# Mutating a nanobody against a protein tyrosine phosphatase

The target is a protein tyrosine phosphatase sequence from Sauria, possibly just one part of the protein: KSTGEKEENVKKNRYKDILPFDHSRVKLTLKTPPQDSDYINANFIKGVHGPKAYVATQGPLANTVIDFWRMIWEYNVAVSTYLKPKTGCFLIS

The starting binder was this nanobody (VHH): EVQLVESGGGLVQAGGSLRLSCAASGSTSKGIIMRWYRQAPGKQRELVASILFNGGTKYVDSVKGRFTISRDNAENTLYLQMNSLKPEDTAVYYCWDLRGYFEPAAYWGQGTQVTVSS

This is the structural model for those sequences.
């Protein structure tokens, strides 16, 4: 099973069948009690300026908003565009 | 909607100091993550400093010990205290603000020019 399919992560996905690839998924390491899971539905995307040029992720859910903030903080994700939670997001590093 | 307005830029001699401010208006929510970026002519915009809603901070190595990011939640204002300025700090400085608990949105200011003469 992929990481997104684990029982503890099922509720963290906006759509059951839209899951991150394990080889490039964003892993969270910053602990924000009570959160200590490394999972977020997001992948690093390779670009001209490096292997982590972009992040592709779903729009955050009520139970994943803190994880979304953890990701942006931890990886210094530069969001240069307006986020559209209902349709998913691309964030630019 | 949310508008970010930077101020405090200007011309200063090397070794001098400036304090940048960024006032947020148009929302009663607080910034979750707030940052300063800068862009020198012909270069890509780069992160300078970040502050989290709980006061945690991060800095790029080139400004550590010289710059201090801070925020005033009551006044919805972000600051950057810049000491020991160098000519290489010359850039347009931009405020960045992520807010909205259930519908996060990021906002950019229009920028303020900082010029450090040798």

The site centred on a largely hydrophobic helical face of the target, made of Val65, Phe68, Trp69, Ile72 and Trp73, and on the adjoining loop from Asn76 to Val79. All three of the nanobody's CDR loops contacted it.

The structures and binding outcomes here all came from computation, and none was measured. Numbering is sequential along each chain, with no antibody scheme. Every mutation was in the binder, and each mutant was compared with the baseline, the best design up to that point.

## 1. I33Y + R35K + I51P

In CDR1, Ile33 packed against target Ile72 and Trp73, while Arg35 hydrogen-bonded to the target backbone at Ile72 and Val77 and touched Asn76. Ile51 in CDR2 only grazed target Trp73.

Predicted binding was far weaker, and the mutant could not be placed reliably on the target. A bulky ring, a less versatile hydrogen-bond donor and a backbone-constraining proline arrived together, so any could have been responsible.

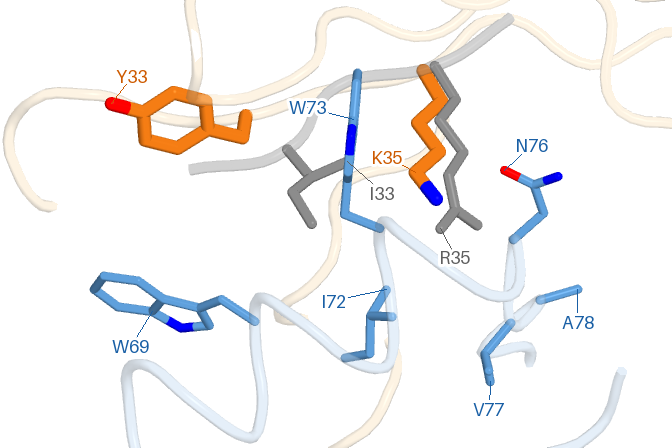
I33Y and R35K overlaid on the earlier pose, with old side chains in gray, new ones in orange and target residues, including Ile72, Trp73 and Val77, in blue. Here and below, any dashes link polar atoms that lie close in one sampled model; the description keeps to bonds found in a majority of the models.

## 2. I33V + F102L + A106Q

Ile33 sat against target Ile72 and Trp73. In CDR3, Phe102 touched target Ala62, and Ala106 touched target Val79.

This mutant was expected to be a much weaker binder, and no dependable pose emerged. Shrinking two hydrophobic side chains and putting a polar one beside a valine may all have cost packing.

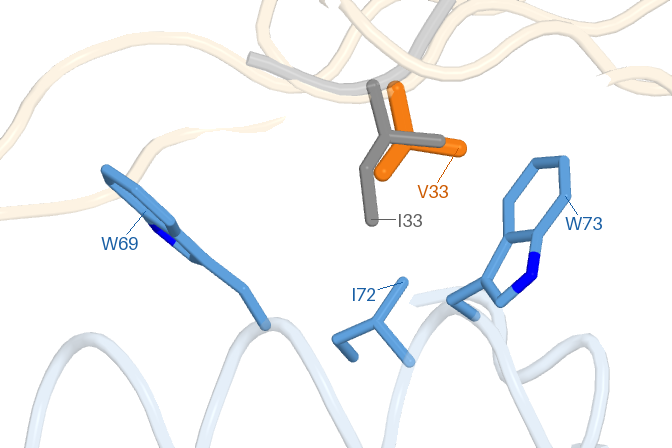
I33V with target Trp69, Ile72 and Trp73.

## 3. L98F

Leu98 in CDR3 packed against target Ile72.

Predicted affinity increased, making this the new baseline. Phe98 lay against target Phe68 and Trp69, and its ring probably suited these aromatic neighbours better than leucine had.

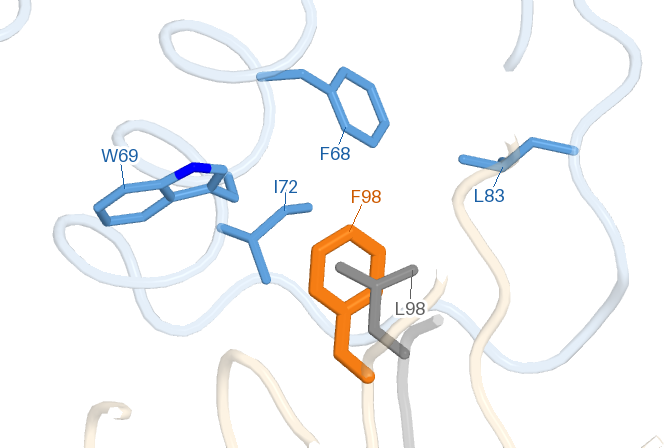
L98F with target Phe68, Trp69 and Ile72.

## 4. F53N + K58E + F98L

In CDR2, Phe53 rested on target Trp69, and Lys58 packed against target Trp73 while hydrogen-bonding to its backbone and to Asn76. Phe98 touched target Phe68 and Trp69.

The mutant was predicted to bind much more weakly. The pose shifted, Asn53 made no stable contact, Leu98 returned to target Ile72, and the binder's Leu52 lost a contact with target Trp69. Glu58 still touched target Trp73 but made neither hydrogen bond, as expected when an acceptor replaces a donor. The three effects could not be separated.

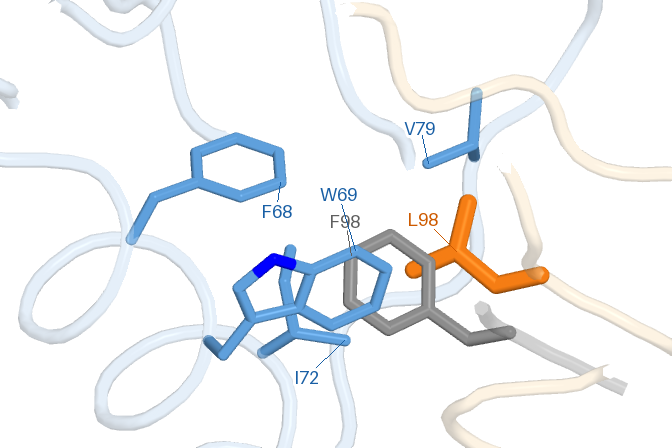
F98L with target Phe68, Trp69 and Ile72.

## 5. G56R

Gly56 in CDR2 only brushed target Trp73.

Predicted binding was stronger, and Arg56 joined the baseline. It packed against target Trp73, so a long side chain apparently reached surface that glycine left unused.

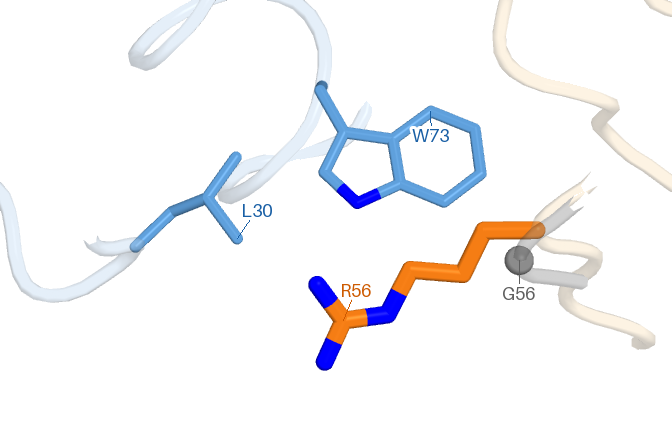
G56R with target Leu30 and Trp73.

## 6. F98L

In this baseline, Phe98 contacted target Phe68, Trp69 and Ile72.

Reverting it gave a design that was inferior by the score. Leu98 kept only the contact with target Ile72, supporting the idea that phenylalanine beat leucine by reaching the aromatic pair.

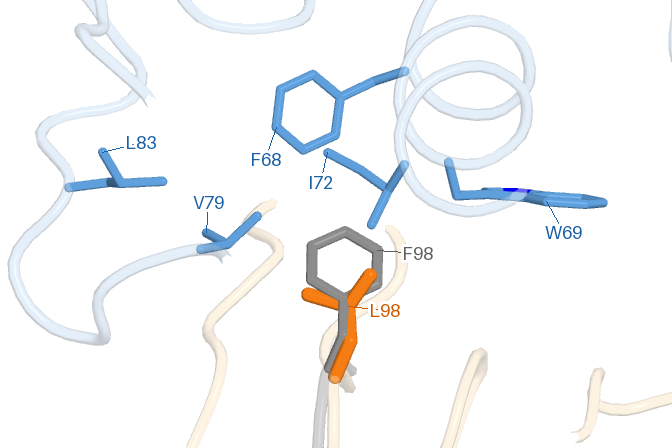
F98L with target Phe68, Trp69, Ile72 and Val79.

## 7. R35I

Arg35 touched target Asn76 and hydrogen-bonded to the target backbone at Ile72 and Val77.

Predicted affinity decreased sharply, and the model found no convincing placement. Isoleucine's side chain cannot donate hydrogen bonds, so the likely cause was the loss of a polar anchor where the target helix runs into the loop.

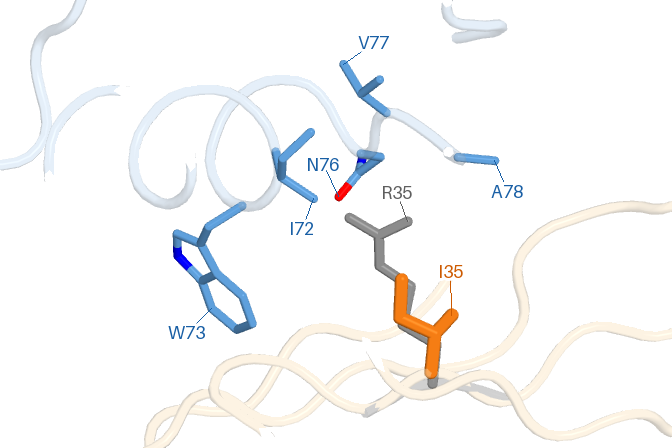
R35I overlaid on the earlier pose, with target Ile72, Asn76 and Val77.

## 8. F53Y

Phe53 packed against target Trp69.

Predicted binding was essentially unchanged, and the baseline stayed. Tyr53 had no persistent target contact, suggesting that the packing at this position contributed little here.

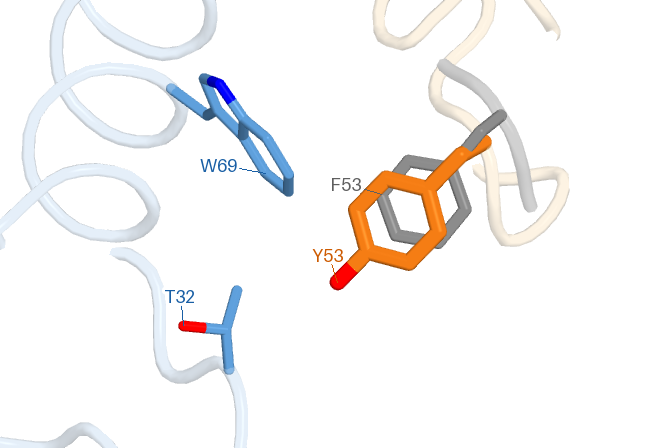
F53Y with target Thr32 and Trp69.

## 9. T28S

Thr28 in CDR1 had no stable contact with the target.

The mutant was about level by the score and was not kept. Ser28 also stayed clear of the target, so the missing methyl group presumably had little to affect.

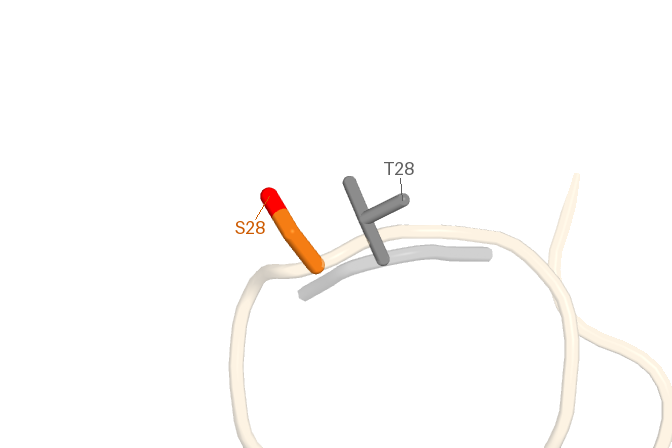
T28S, with no target residue near enough to draw.

## 10. L52F + F98L + A106D

Leu52 in CDR2 touched target Trp69 and Trp73. Phe98 covered target Phe68, Trp69 and Ile72, and Ala106 met target Val79.

A far weaker binder was expected from this combination, which had no reliable pose. F98L alone had cost less, so crowding by Phe52 or the charge of Asp106 beside a hydrophobic residue probably added to the damage.

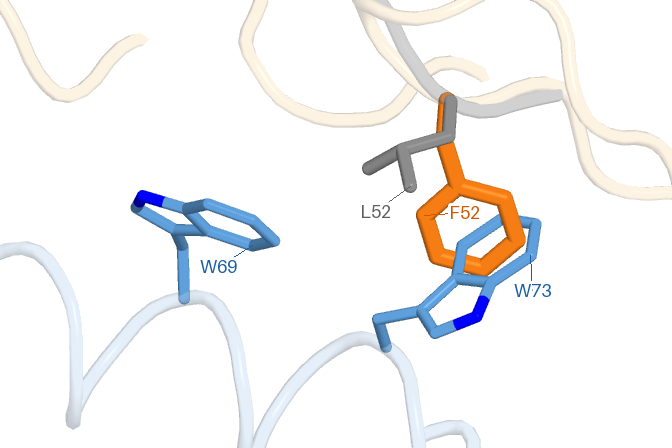
L52F overlaid on the earlier pose, with target Trp69 and Trp73.

## 11. F53Y + N54D + F102Y

Phe53 lay against target Trp69. Neither Asn54 in CDR2 nor Phe102 made a lasting target contact in this baseline.

The mutant was predicted to bind more tightly, and all three mutations were carried forward. Tyr53 packed against target Trp69, while Asp54 and Tyr102 made no steady contacts. The notable change was at the binder's Arg56, which left target Trp73 to pack against target Leu30 and hydrogen-bond to the backbone of target Lys31. The gain may therefore have been indirect. F53Y alone had been neutral, but this mutant could not establish which change mattered.

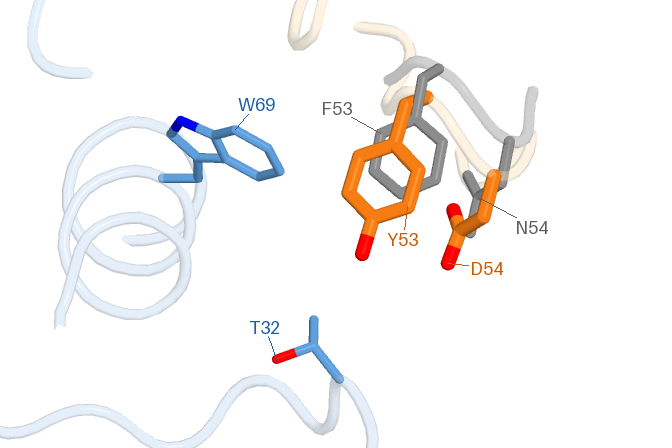
F53Y and N54D with target Thr32 and Trp69.

## 12. K30P

The binder's Lys30, in CDR1, did not engage the target consistently.

Predicted affinity hardly moved, and the baseline was retained. Pro30 made no steady contact either, and this part of the loop seemed to tolerate a stiffer backbone.

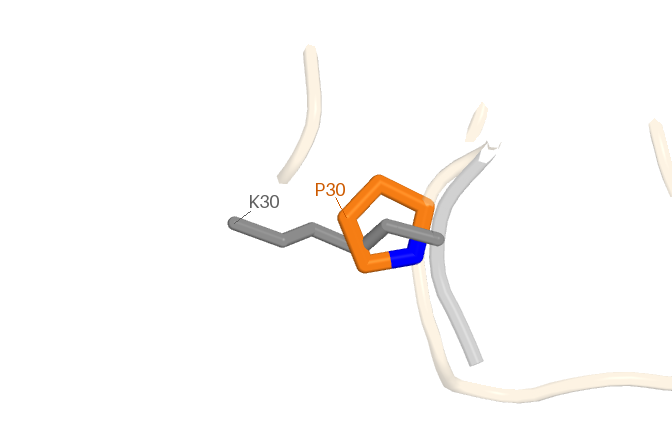
K30P, with no target residue close enough to show.

## 13. L52Q

Leu52 packed against target Trp73.

Predicted binding was much weaker, with no trustworthy pose. Glutamine is similar in size but polar, and its amide was probably a poor substitute for a hydrocarbon surface against the tryptophan ring.

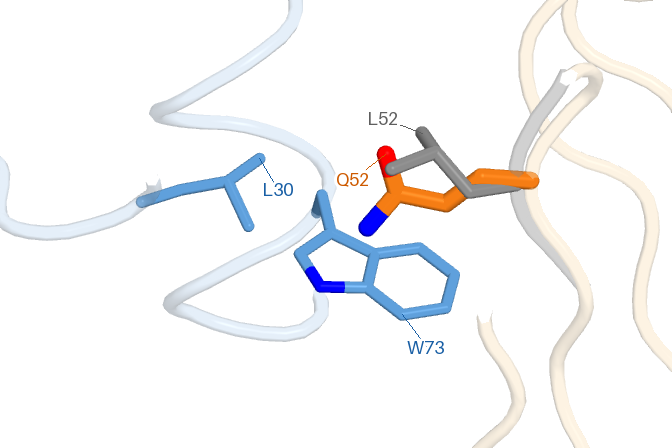
L52Q overlaid on the earlier pose, with target Leu30 and Trp73.

## 14. D54S

Asp54 had no steady target contact.

The mutant was expected to be a weaker binder. Ser54 made no stable contact either, but other binder residues changed partners. Arg56 gave up target Leu30 and Lys31 and returned to target Trp73, Trp96 lost a hydrogen bond to the backbone of target Ala78, and Leu52 regained target Trp69.

Arg56 had thus reached the target loop with aspartate at 54, but not with asparagine or serine. The negative charge may have helped orient the arginine or shape CDR2.

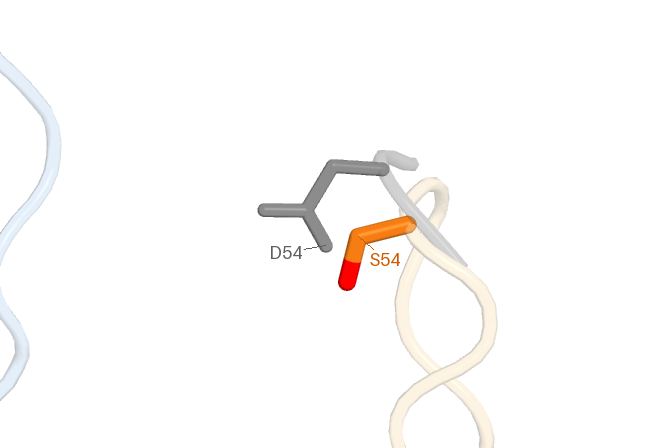
D54S, with no target residue within drawing range.

## 15. R56G

Arg56 packed against target Leu30 and hydrogen-bonded to the backbone of target Lys31.

Predicted affinity decreased steeply. Gly56 merely skimmed target Trp73, and the binder's Trp96 lost its bond to target Ala78, although Leu52 picked up target Trp69. The loss exceeded the original gain from G56R, suggesting that the arginine was worth more once it reached the target loop.

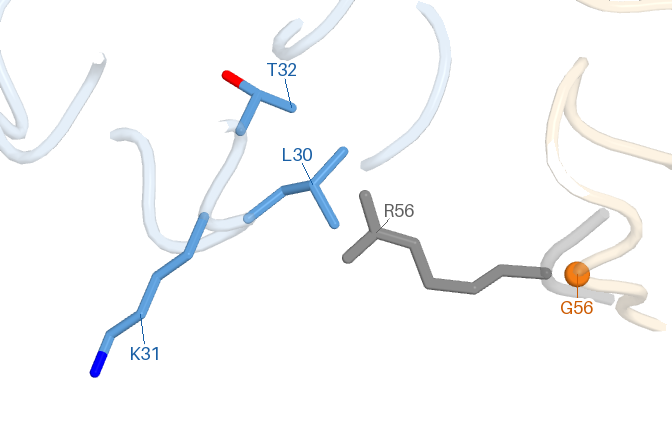
R56G with target Leu30, Lys31 and Thr32.

## 16. I33E

Ile33 was nestled against target Ile72 and Trp73.

The mutant was far inferior by the score and could not be positioned with confidence. Glutamate both changed the side chain's shape and brought a charge to a hydrophobic surface, and each probably hurt.

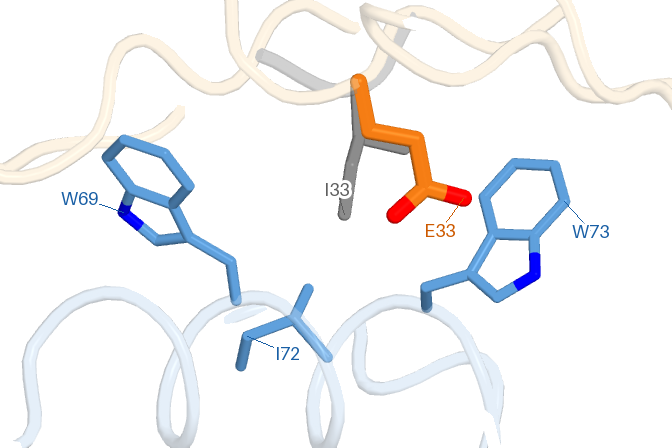
I33E overlaid on the earlier pose, with target Trp69, Ile72 and Trp73.

## 17. F98G

Phe98 now contacted target Phe68, Trp69, Ile72 and Val79.

Predicted binding stayed about the same, so Phe98 was kept. Gly98 scarcely reached target Trp69, but the binder's Pro104 packed against that tryptophan and the backbone of its Gly100 hydrogen-bonded to it. Meanwhile, the binder's Tyr53 lost target Trp69, and Trp96 lost its bond to target Ala78.

Glycine may have let CDR3 settle differently and compensate for the missing ring, which leucine had apparently not allowed. Side-chain size alone did not explain this position.

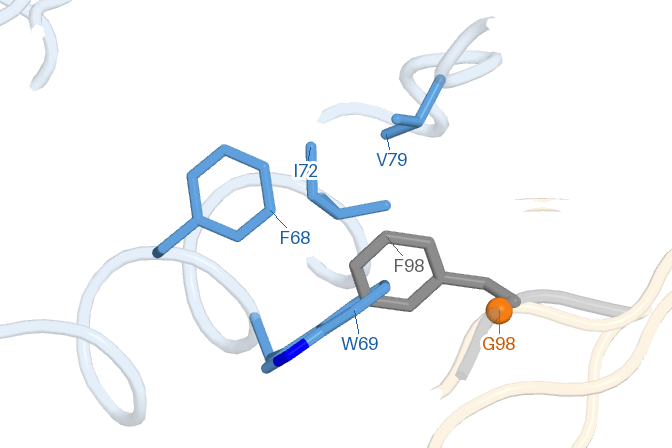
F98G with target Phe68, Trp69, Ile72 and Val79.

## 18. I33L

Ile33 packed against target Ile72 and Trp73.

The mutant was predicted to bind far more weakly. Leu33 touched the same two residues, so the contacts did not explain the drop. Isoleucine branches closer to the backbone than leucine, and that exact shape may have mattered for the fit or for CDR1's conformation.

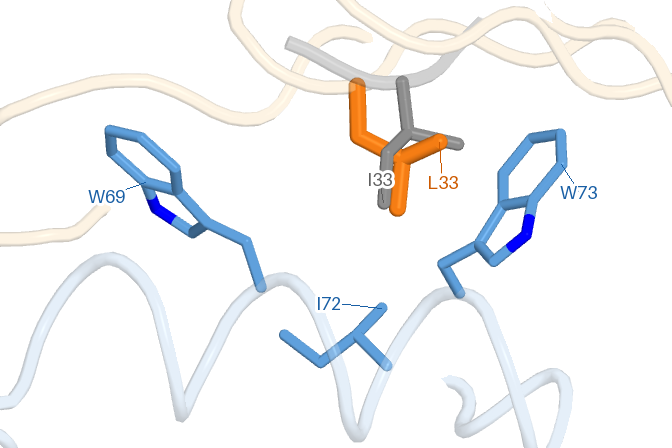
I33L with target Trp69, Ile72 and Trp73.

## The best design and what the target wants

The best design was mutant 11, carrying F53Y + N54D + G56R + L98F + F102Y relative to the start: EVQLVESGGGLVQAGGSLRLSCAASGSTSKGIIMRWYRQAPGKQRELVASILYDGRTKYVDSVKGRFTISRDNAENTLYLQMNSLKPEDTAVYYCWDFRGYYEPAAYWGQGTQVTVSS

It was expected to be a much stronger binder than the starting nanobody, though its modelled interface was only moderately confident.

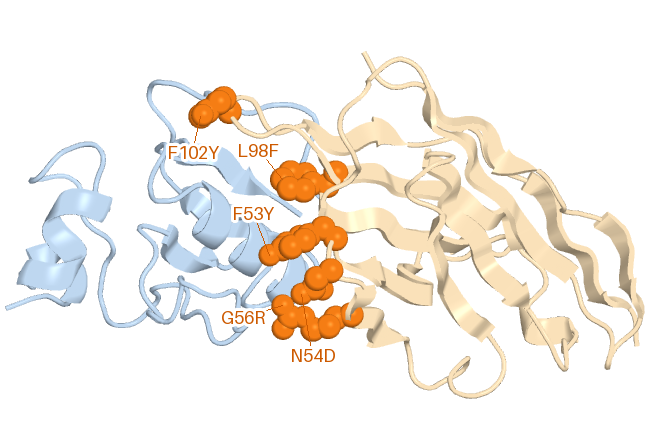
The whole final complex, with the target in pale blue, the binder in pale orange and side chains that differ from the start as orange spheres.

The predictions favored close hydrophobic packing on the target helix, with isoleucine at binder position 33 against target Ile72 and Trp73, and leucine at 52 against target Trp73. At 98, phenylalanine covered the target's aromatic pair better than leucine, although glycine did about as well with different CDR3 contacts. The binder's Ile32, Tyr101 and Pro104 also packed on this helix but were never mutated.

Around that core, the predictions favored long hydrogen-bond donors aimed at the target backbone: Arg35 for target Ile72 and Val77, and Arg56 for target Lys31, apparently helped by the binder's Asp54. Lys58 played a similar part at target Trp73 and Asn76, but was never tested alone. Binder positions 28 and 30 tolerated the substitutions tried, and 53 accepted either phenylalanine or tyrosine.

The models argued against polar side chains at 33 or 52, removing either arginine, and even the conservative swap to leucine at 33. Polar replacements for Ala106, beside target Val79, were also suspect, though they appeared only alongside other mutations.